# Fitting an antibody Fv to the VHS domain of Hse1

This site on the VHS domain of Schizosaccharomyces pombe Hse1, a class E vacuolar protein-sorting protein, posed a problem of mixed chemistry. Its helices and loops set small hydrophobic patches among charged side chains and exposed backbone, so a binder had to cover the former while finding partners for the latter.

Target sequence: ATDEKNTKEKWDVIMDACDQLSSTSGDVGRNSIKFLNKRLDTANANIQLLALTLTDAIVKNCKTSIVREISSRTFTDSLLKIASDSTTHNRVRSRIAVLVNEWAEIMKKDPNMSLMQDICEKIRKLDIVDL

Starting antibody Fv: VH: QVQLVQSGAEVKKPGASVKVSCKASGYDFTDYEIHWVRQAPGQGLEWVGWILPWVGYIFYAQKFRGRVTMTRDTSISTAYMELSRLRSDDTAVYYCARIDPSRKGDALDYWGRGTLVTVSS VL: QAVLTQPPSVSGAPGQRVTISCTGSSSKIGRRFNFHWYQQLPGTAPKLLIYGNNYRPSGVPDRFSGSKSGTSASLAITGLQAEDEADYYCQSLASRTDGEVFGGGTQLTVL

Modelled complex:
Amino acid sequence: ATDEKNTKEKWDVIMDACDQLSSTSGDVGRNSIKFLNKRLDTANANIQLLALTLTDAIVKNCKTSIVREISSRTFTDSLLKIASDSTTHNRVRSRIAVLVNEWAEIMKKDPNMSLMQDICEKIRKLDIVDL
Amino acid sequence: QVQLVQSGAEVKKPGASVKVSCKASGYDFTDYEIHWVRQAPGQGLEWVGWILPWVGYIFYAQKFRGRVTMTRDTSISTAYMELSRLRSDDTAVYYCARIDPSRKGDALDYWGRGTLVTVSS
Amino acid sequence: QAVLTQPPSVSGAPGQRVTISCTGSSSKIGRRFNFHWYQQLPGTAPKLLIYGNNYRPSGVPDRFSGSKSGTSASLAITGLQAEDEADYYCQSLASRTDGEVFGGGTQLTVL
Repeated sequence: ATDEKNTKEKWDVIMDACDQLSSTSGDVGRNSIKFLNKRLDTANANIQLLALTLTDAIVKNCKTSIVREISSRTFTDSLLKIASDSTTHNRVRSRIAVLVNEWAEIMKKDPNMSLMQDICEKIRKLDIVDL
Repeated sequence: QVQLVQSGAEVKKPGASVKVSCKASGYDFTDYEIHWVRQAPGQGLEWVGWILPWVGYIFYAQKFRGRVTMTRDTSISTAYMELSRLRSDDTAVYYCARIDPSRKGDALDYWGRGTLVTVSS
Repeated sequence: QAVLTQPPSVSGAPGQRVTISCTGSSSKIGRRFNFHWYQQLPGTAPKLLIYGNNYRPSGVPDRFSGSKSGTSASLAITGLQAEDEADYYCQSLASRTDGEVFGGGTQLTVL
């Protein structure tokens, strides 16, 4: 079973992965982003907010090969689904709207990150917050 | 069963500080944000801020920044709110309440009974 | 300048339907933000009444219902009873500050 009761331990693992992502390559980086995506998909606002904070740090500080995993179809579909879901906490929805707008700007000149532009457009149409 | 038990009423003079406690039971204290909400006599509810006990993250309403400090002691499942440089218009009942982080909204689902803080000269 | 505006008071006779409005400033409340409602009986702490616009916690009678339109919300009470006499508050998130906000409250009087 997914063990959401260990939020504190899972956050520590996520933070360690961020440090490792800055210094590693290949399969470790991809698996760390898949783990982060799984945490984001968990229906728990505290986990989602911490995952978004870590994702933002990755987009802004890590190398392009890792950042491209954030613009994957699976990850971008998760962002759109959570932002669209009527049961998502207000703060989570607001954070996604703001962050996706920032990430799309960062990624806009890389054709391998074009999915972030697509979901940014869709999320803007939700009119969640003033951008 | 979830309970939030708050400390007793306080009477303070202007310029003093007050520290209100909120002891949680019946759930995993570290997983739920604790929000502080106050209500002046005859007035509505006013949000003060929150703390996430797991990591100690805090977020204060702008009105209270510089005067409020929110802390917790996870070993006794207790959250604290300290308000400094008290004024007479800080007289209110101070509530703690939690937010359920699971889906279906970000509502304050359980509340303490409140702590009356009276500031008078 | 209020972020969430409620009428100060409403009244109704037993058995009637009343509604309580919560009008959000469109510049200060996100269009997709959920609204929550609290009942405060005299001398008691607030109690969660409606969450996520229209969900009732266990123990809240189905004569209480909530709805949302854009940045505004409404609480409806049917079959009004004497014990419904209380103050009612709506709540949502202020989009610019990411702070929680309450409406000013509505005093319901049962005639």

All structures and binding effects here were inferred by computation, not measured. Numbering is sequential along each chain, with binder residues marked heavy or light. Each trial changed the best design so far, the incumbent.

## Trial 1: heavy Gly105 to Thr, light Gly99 to Ser

When introduced together, heavy Gly105 to Thr and light Gly99 to Ser improved predicted binding, and both were kept. Heavy Thr105 retained the backbone hydrogen bond to target His89 but lost that to Thr87. Light position 99 made no steady contact either way, but neighboring light Asp98 gained salt bridges to target Arg91 and Arg95, while heavy Glu33 lost its bridge to Arg91. Replacing glycines may have steadied the loops, though neither change was isolated.

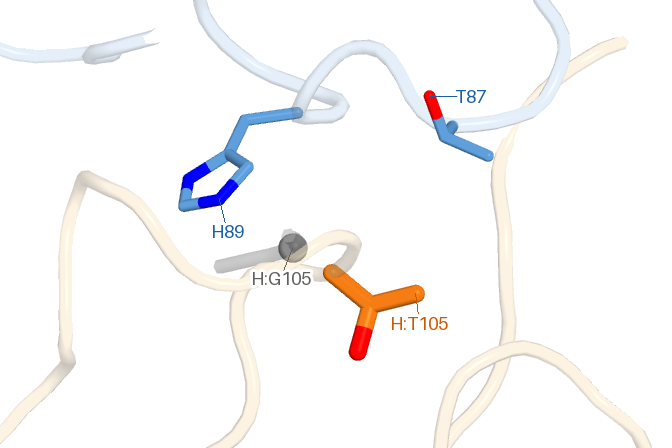
Heavy Gly105 to Thr, old residue in gray and new in orange, with target Thr87 and His89 in blue. Dashes in these pictures mark polar contacts in a single prediction; the text counts only contacts that most of the models share.

## Trial 2: heavy Asp100 to His, heavy Arg103 to Gln

Much weaker binding was computed for heavy Asp100 to His with heavy Arg103 to Gln, and both were dropped. The aspartate had grazed target His89, and the arginine had bonded to it through its backbone. The variant could not be placed reliably; perhaps the lost charges had helped shape CDR-H3.

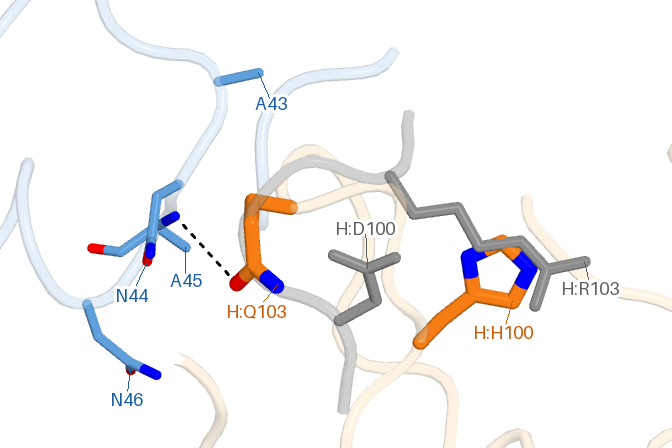
Heavy Asp100 to His and Arg103 to Gln near target Ala43 through Asn46, with the old binder superposed on the new pose.

## Trial 3: light Phe33 to Leu

Relative to the incumbent, light Phe33 to Leu was predicted to favor complex formation, and it was carried forward. The ring had lain against target Asn90, Ser94, Ile128 and Val129, whereas leucine met only Asn90 and Ile128. Since less contact did better, the smaller, more flexible side chain probably fitted more easily between helix and loop.

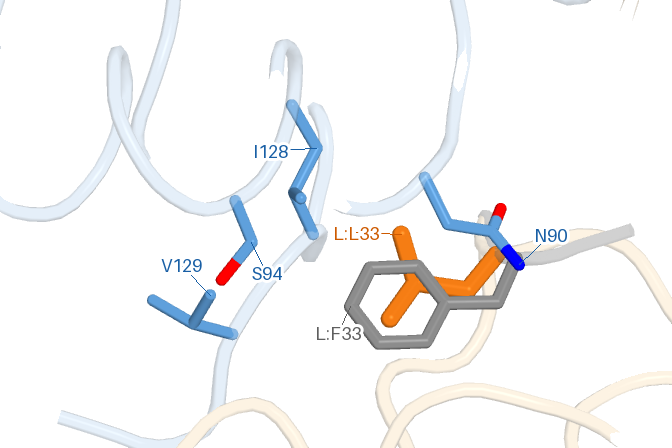
Light Phe33 to Leu among target Asn90, Ser94, Ile128 and Val129.

## Trial 4: heavy Ile58 to Arg, light Ser27 to Tyr

The changes heavy Ile58 to Arg and light Ser27 to Tyr left predicted affinity about level and were not kept. Unlike the isoleucine, the arginine hydrogen-bonded to target Asp3, Glu4 and Thr7 and formed a salt bridge with Glu4. The tyrosine rested on target Asp130, which serine had only brushed. The new polar contacts may merely have repaid the cost of displacing water.

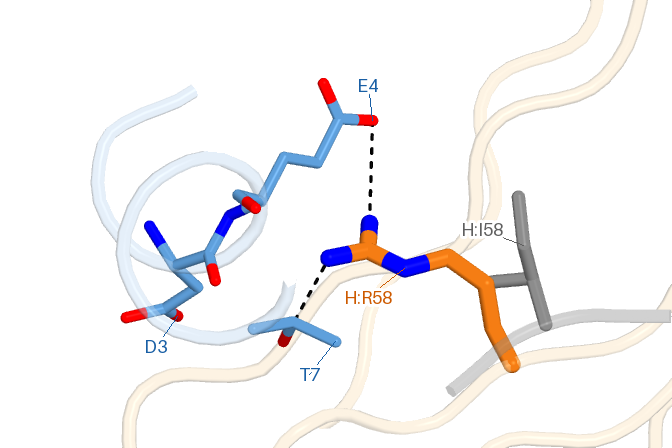
Heavy Ile58 to Arg beside target Asp3, Glu4 and Thr7.

## Trial 5: heavy Thr105 to Gly, light Leu33 to Phe

In this binder, the reversions heavy Thr105 to Gly and light Leu33 to Phe impaired predicted binding, so the incumbent stood. Glycine made a backbone hydrogen bond to target His89, which threonine had only skimmed in the incumbent. Phenylalanine kept target Asn90 and exchanged Ile128 for Ser94 and Val129. The result agreed with the preference for leucine but did not establish the threonine's own worth.

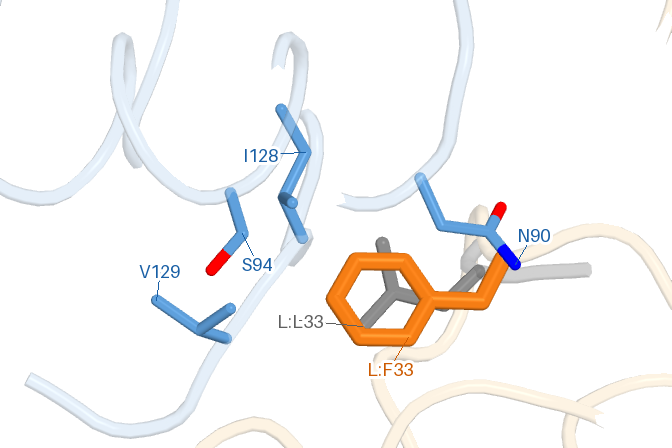
Light Leu33 to Phe with target Asn90, Ser94, Ile128 and Val129.

## Trial 6: light Asn34 to Leu, light Leu93 to Tyr

Computed binding was far weaker for light Asn34 to Leu with light Leu93 to Tyr, and the pair was discarded. Light Asn34 had hydrogen-bonded to target Asn90 and the backbone of Ser86, while light Leu93 had lain against target Asn90 and Arg91. No dependable pose emerged. Losing the amide, adding a bulky ring, or both could have been responsible.

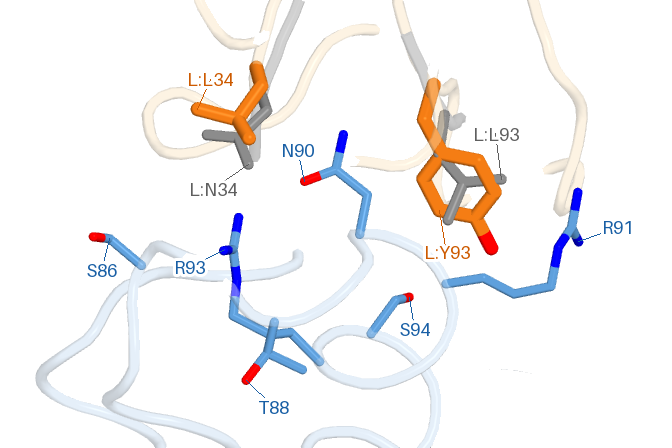
Light Asn34 to Leu and Leu93 to Tyr near target Ser86, Asn90 and Arg91.

## Trial 7: light Arg32 to Met, light Leu93 to Asp

Against the incumbent, light Arg32 to Met with light Leu93 to Asp seemed to strongly disfavor the modelled complex, and neither was kept. The arginine had linked target Arg93 and Leu126 through hydrogen bonds and leaned on Asp127. The new arrangement was uncertain, but methionine lacks arginine's side-chain donors, and aspartate put a charge where leucine had covered target Asn90 and Arg91. Either could have been costly.

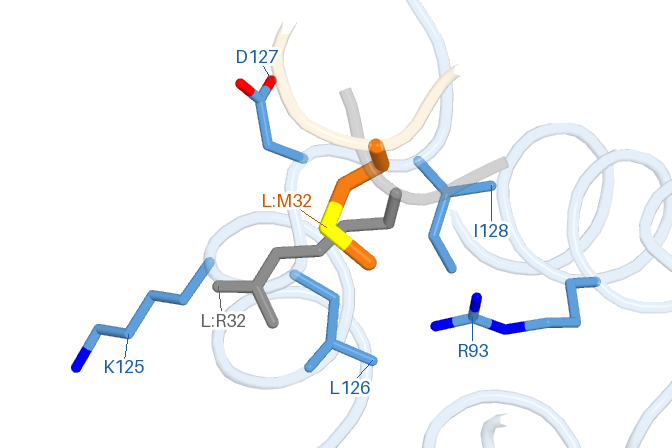
Light Arg32 to Met with target Arg93, Leu126 and Asp127.

## Trial 8: heavy Val55 to Asn, light Arg32 to Trp

The changes heavy Val55 to Asn and light Arg32 to Trp severely compromised predicted affinity and were rejected. No trustworthy pose remained. The valine had scarcely reached target Leu50, so suspicion fell more on losing the arginine's contacts with target Arg93, Leu126 and Asp127, though the pairing left this unproven.

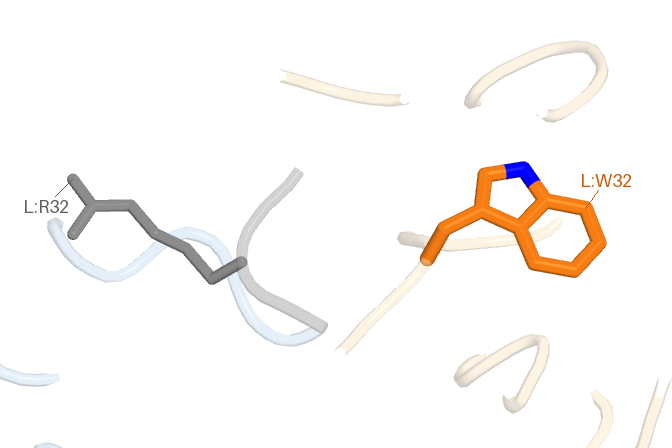
Light Arg32 to Trp, with the old binder superposed on the new pose.

## Trial 9: light Leu33 to Trp

Introduced alone, light Leu33 to Trp greatly impaired predicted binding, and leucine stayed. Its packing against target Asn90 and Ile128 gave way to a complex that could not be modelled with confidence. With leucine ahead of phenylalanine and far ahead of tryptophan, this position appeared to have a size limit.

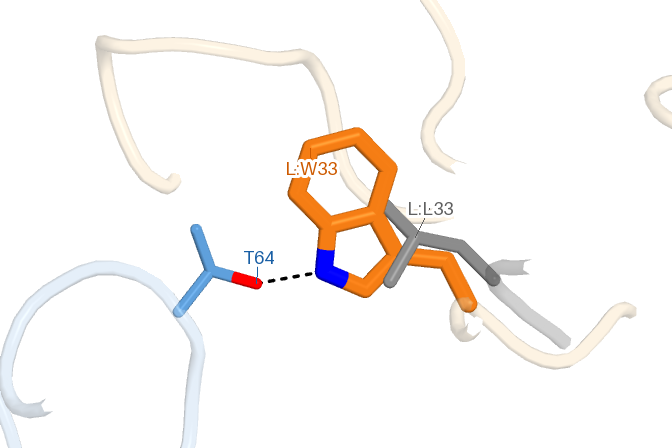
Light Leu33 to Trp and target Thr64, with the old binder overlaid on the new pose.

## Trial 10: heavy Pro53 to Leu, heavy Val55 to Leu

Weaker binding was computed for heavy Pro53 to Leu with heavy Val55 to Leu, and both were dropped. Heavy position 53 had no steady contact before or after, while heavy Leu55 packed against target Trp11 and Leu50, improving on valine's reach. However, heavy Asp28 approached the like-charged target Asp3, and salt bridges to target Asp127 and Arg95 disappeared. Those costs, or losing proline's restraint on the loop, may have outweighed the packing.

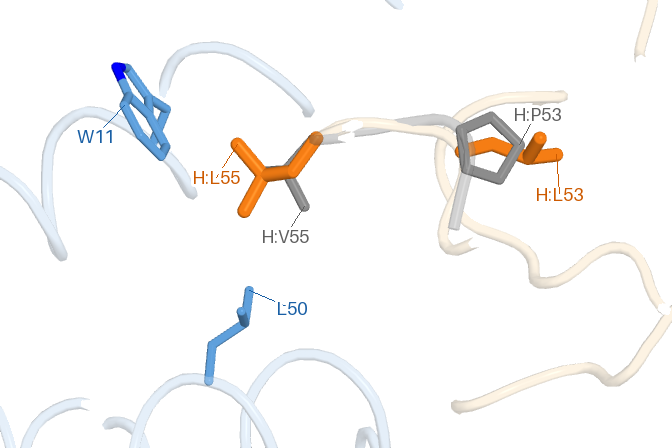
Heavy Pro53 to Leu and Val55 to Leu near target Trp11 and Leu50, with the old binder overlaid on the new pose.

## Trial 11: heavy Tyr57 to Glu

Relative to the incumbent, heavy Tyr57 to Glu seemed to leave predicted complex formation essentially unaffected, and it was not adopted. A glancing contact with target Arg95 became a salt bridge to Lys10, but heavy Pro101 lost its packing against target Ala45 and Asn46. Gain and loss may have cancelled.

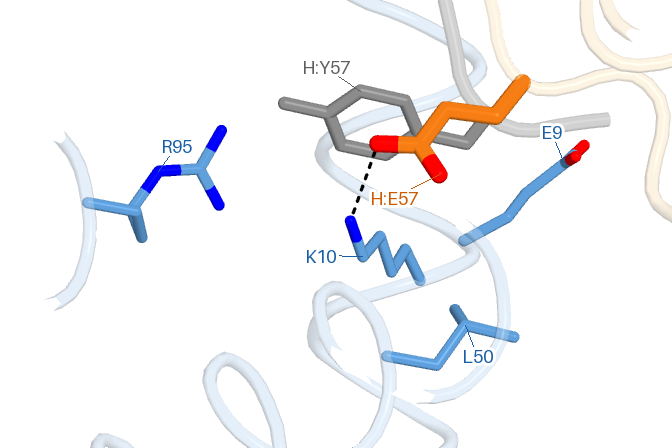
Heavy Tyr57 to Glu with target Glu9, Lys10, Leu50 and Arg95.

## Trial 12: heavy Leu52 to Tyr, light Leu33 to Trp

The changes heavy Leu52 to Tyr and light Leu33 to Trp sharply reduced predicted affinity and were discarded. Heavy Leu52 had rested on target Asn46, and light Leu33 on target Asn90 and Ile128; their replacements could not be located reliably. The tryptophan alone had already caused a large drop, so the tyrosine's effect remained unknown.

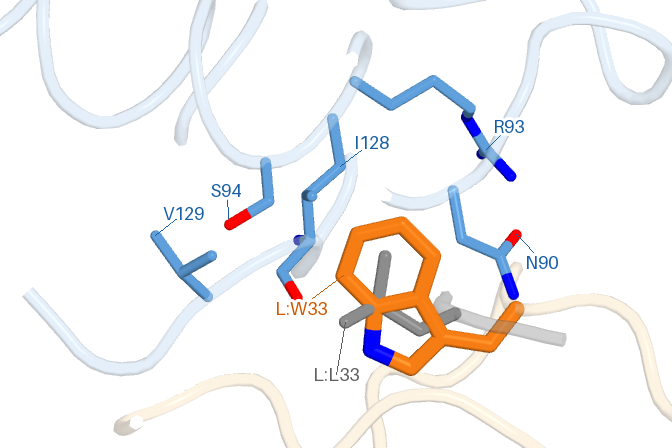
Light Leu33 to Trp among target Asn90, Arg93, Ser94, Ile128 and Val129.

## Trial 13: heavy Val55 to Ala, light Ser95 to Ala

Introduced together, heavy Val55 to Ala and light Ser95 to Ala had little effect on predicted binding, and the incumbent remained. Heavy Ala55 met target Trp11, where valine had grazed Leu50, and light Ala95 preserved serine's contact with target Val129. Neither the valine's branches nor the serine's hydroxyl looked essential.

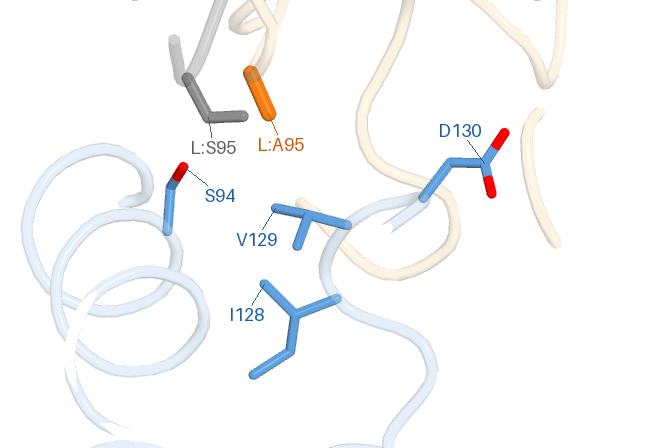
Light Ser95 to Ala near target Ser94, Ile128, Val129 and Asp130.

## Trial 14: light Asn34 to Pro

Far weaker binding was computed for light Asn34 to Pro, which was rejected. Asparagine had bonded to the backbone of target Ser86 through its side chain, and to target Asn90 through its own backbone. Proline can donate neither kind of hydrogen bond and also constrains the loop, which plausibly explained why no reliable pose was found.

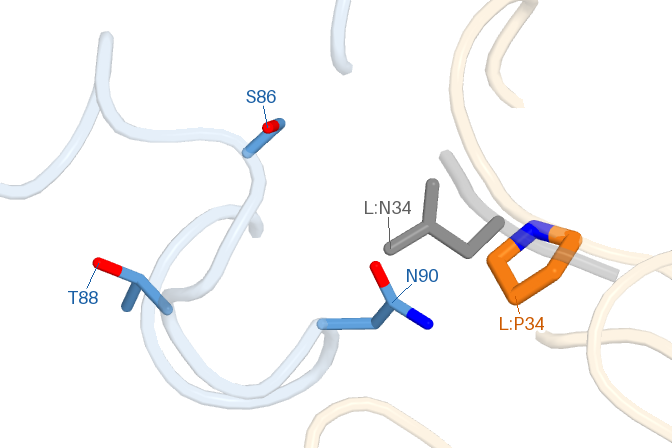
Light Asn34 to Pro with target Ser86, Thr88 and Asn90.

## Trial 15: heavy Trp50 to Leu, light Ser27 to His

Compared with the incumbent, heavy Trp50 to Leu with light Ser27 to His seemed to leave the modelled complex about as favorable, and neither was retained. Leucine gave up most of tryptophan's contact with target Arg91, while histidine turned a faint touch on target Asp130 into a hydrogen bond. Either the indole was dispensable or gains elsewhere offset its loss.

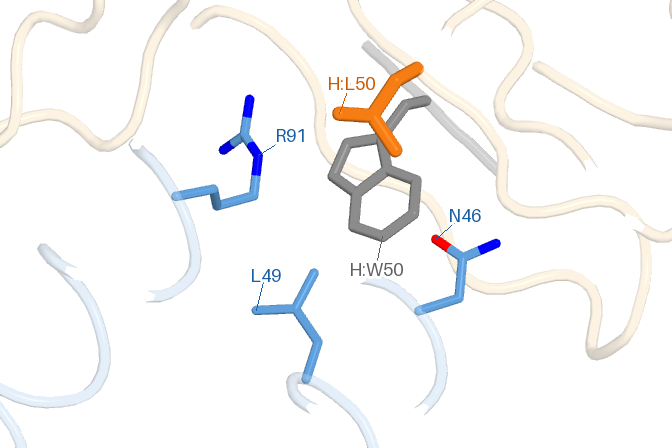
Heavy Trp50 to Leu beside target Asn46, Leu49 and Arg91.

## Trial 16: heavy Leu52 to Ile, heavy Tyr57 to Met

The changes heavy Leu52 to Ile and heavy Tyr57 to Met slightly boosted predicted affinity, and both were kept. Isoleucine maintained the contact with target Asn46. Methionine settled against target Leu50, whereas tyrosine had only brushed Arg95. That hydrophobic pairing was a reasonable source of the small gain, but the two changes were not separated.

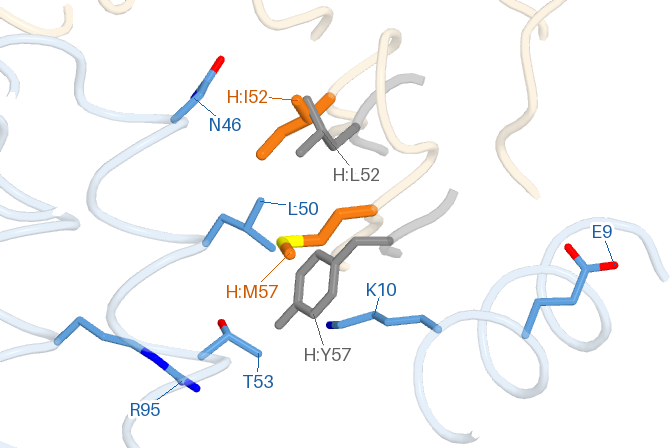
Heavy Leu52 to Ile and Tyr57 to Met with target Asn46, Leu50, Thr53 and Arg95.

## Trial 17: heavy Ile99 to Asn, light Leu93 to Tyr

In this binder, heavy Ile99 to Asn with light Leu93 to Tyr greatly impaired predicted binding, and both were dropped. The isoleucine had hardly touched target His89, while the leucine had covered target Asn90 and Arg91; the variant had no well-defined pose. Every replacement of light Leu93 fared badly, suggesting a need for leucine's shape, although each came with a second change.

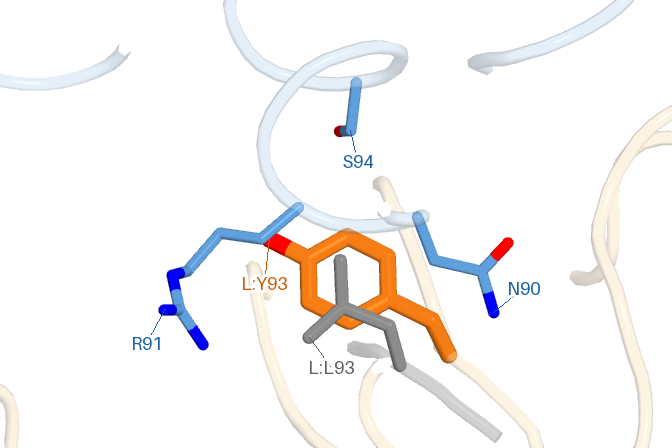
Light Leu93 to Tyr near target Asn90, Arg91 and Ser94.

## The resulting design

The best design came from trial 16 and carried heavy Leu52 to Ile, Tyr57 to Met and Gly105 to Thr, with light Phe33 to Leu and Gly99 to Ser. Its predicted binding was far better than that of the start, though the interface was modelled with only moderate confidence.

Final sequence: VH: QVQLVQSGAEVKKPGASVKVSCKASGYDFTDYEIHWVRQAPGQGLEWVGWIIPWVGMIFYAQKFRGRVTMTRDTSISTAYMELSRLRSDDTAVYYCARIDPSRKTDALDYWGRGTLVTVSS VL: QAVLTQPPSVSGAPGQRVTISCTGSSSKIGRRLNFHWYQQLPGTAPKLLIYGNNYRPSGVPDRFSGSKSGTSASLAITGLQAEDEADYYCQSLASRTDSEVFGGGTQLTVL

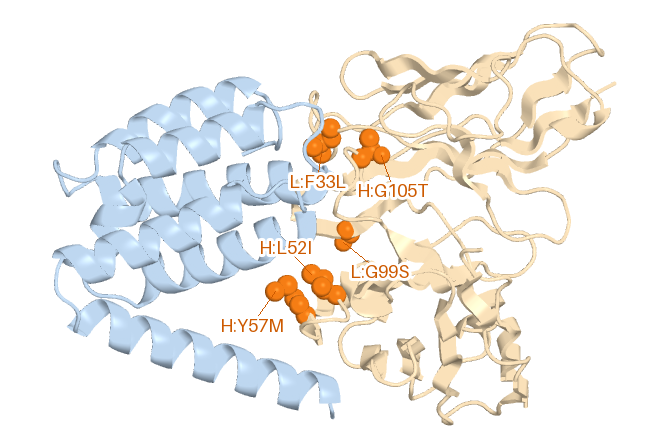
The whole final complex, target in pale blue and binder in pale orange, with side chains that differ from the start as orange spheres.

## What this target wants from a binder

The predictions favored an interface centered on target His89, Asn90 and Arg91 and the stretch from Leu126 to Asp130. The clearest preferences were a modest aliphatic side chain at light 33 and a hydrogen-bonding asparagine, rather than proline, at light 34. Paired changes also argued for keeping light Arg32, light Leu93 and the charged heavy Asp100 and Arg103.

In the final model, acidic light Asp98 and Glu100 met target Arg91, and the CDR-H3 backbone bonded to target Ala45 and His89. Hydrophobic heavy Ile52 and Met57, against target Asn46 and Leu50, were slightly favored as a pair.

The predictions argued against aromatic bulk at light 33, especially tryptophan, and less certainly at light 32 and 93. Extra polar contacts from heavy 57, heavy 58 or light 27 brought no net gain, so fit at the center appeared to matter more than new contacts at the rim.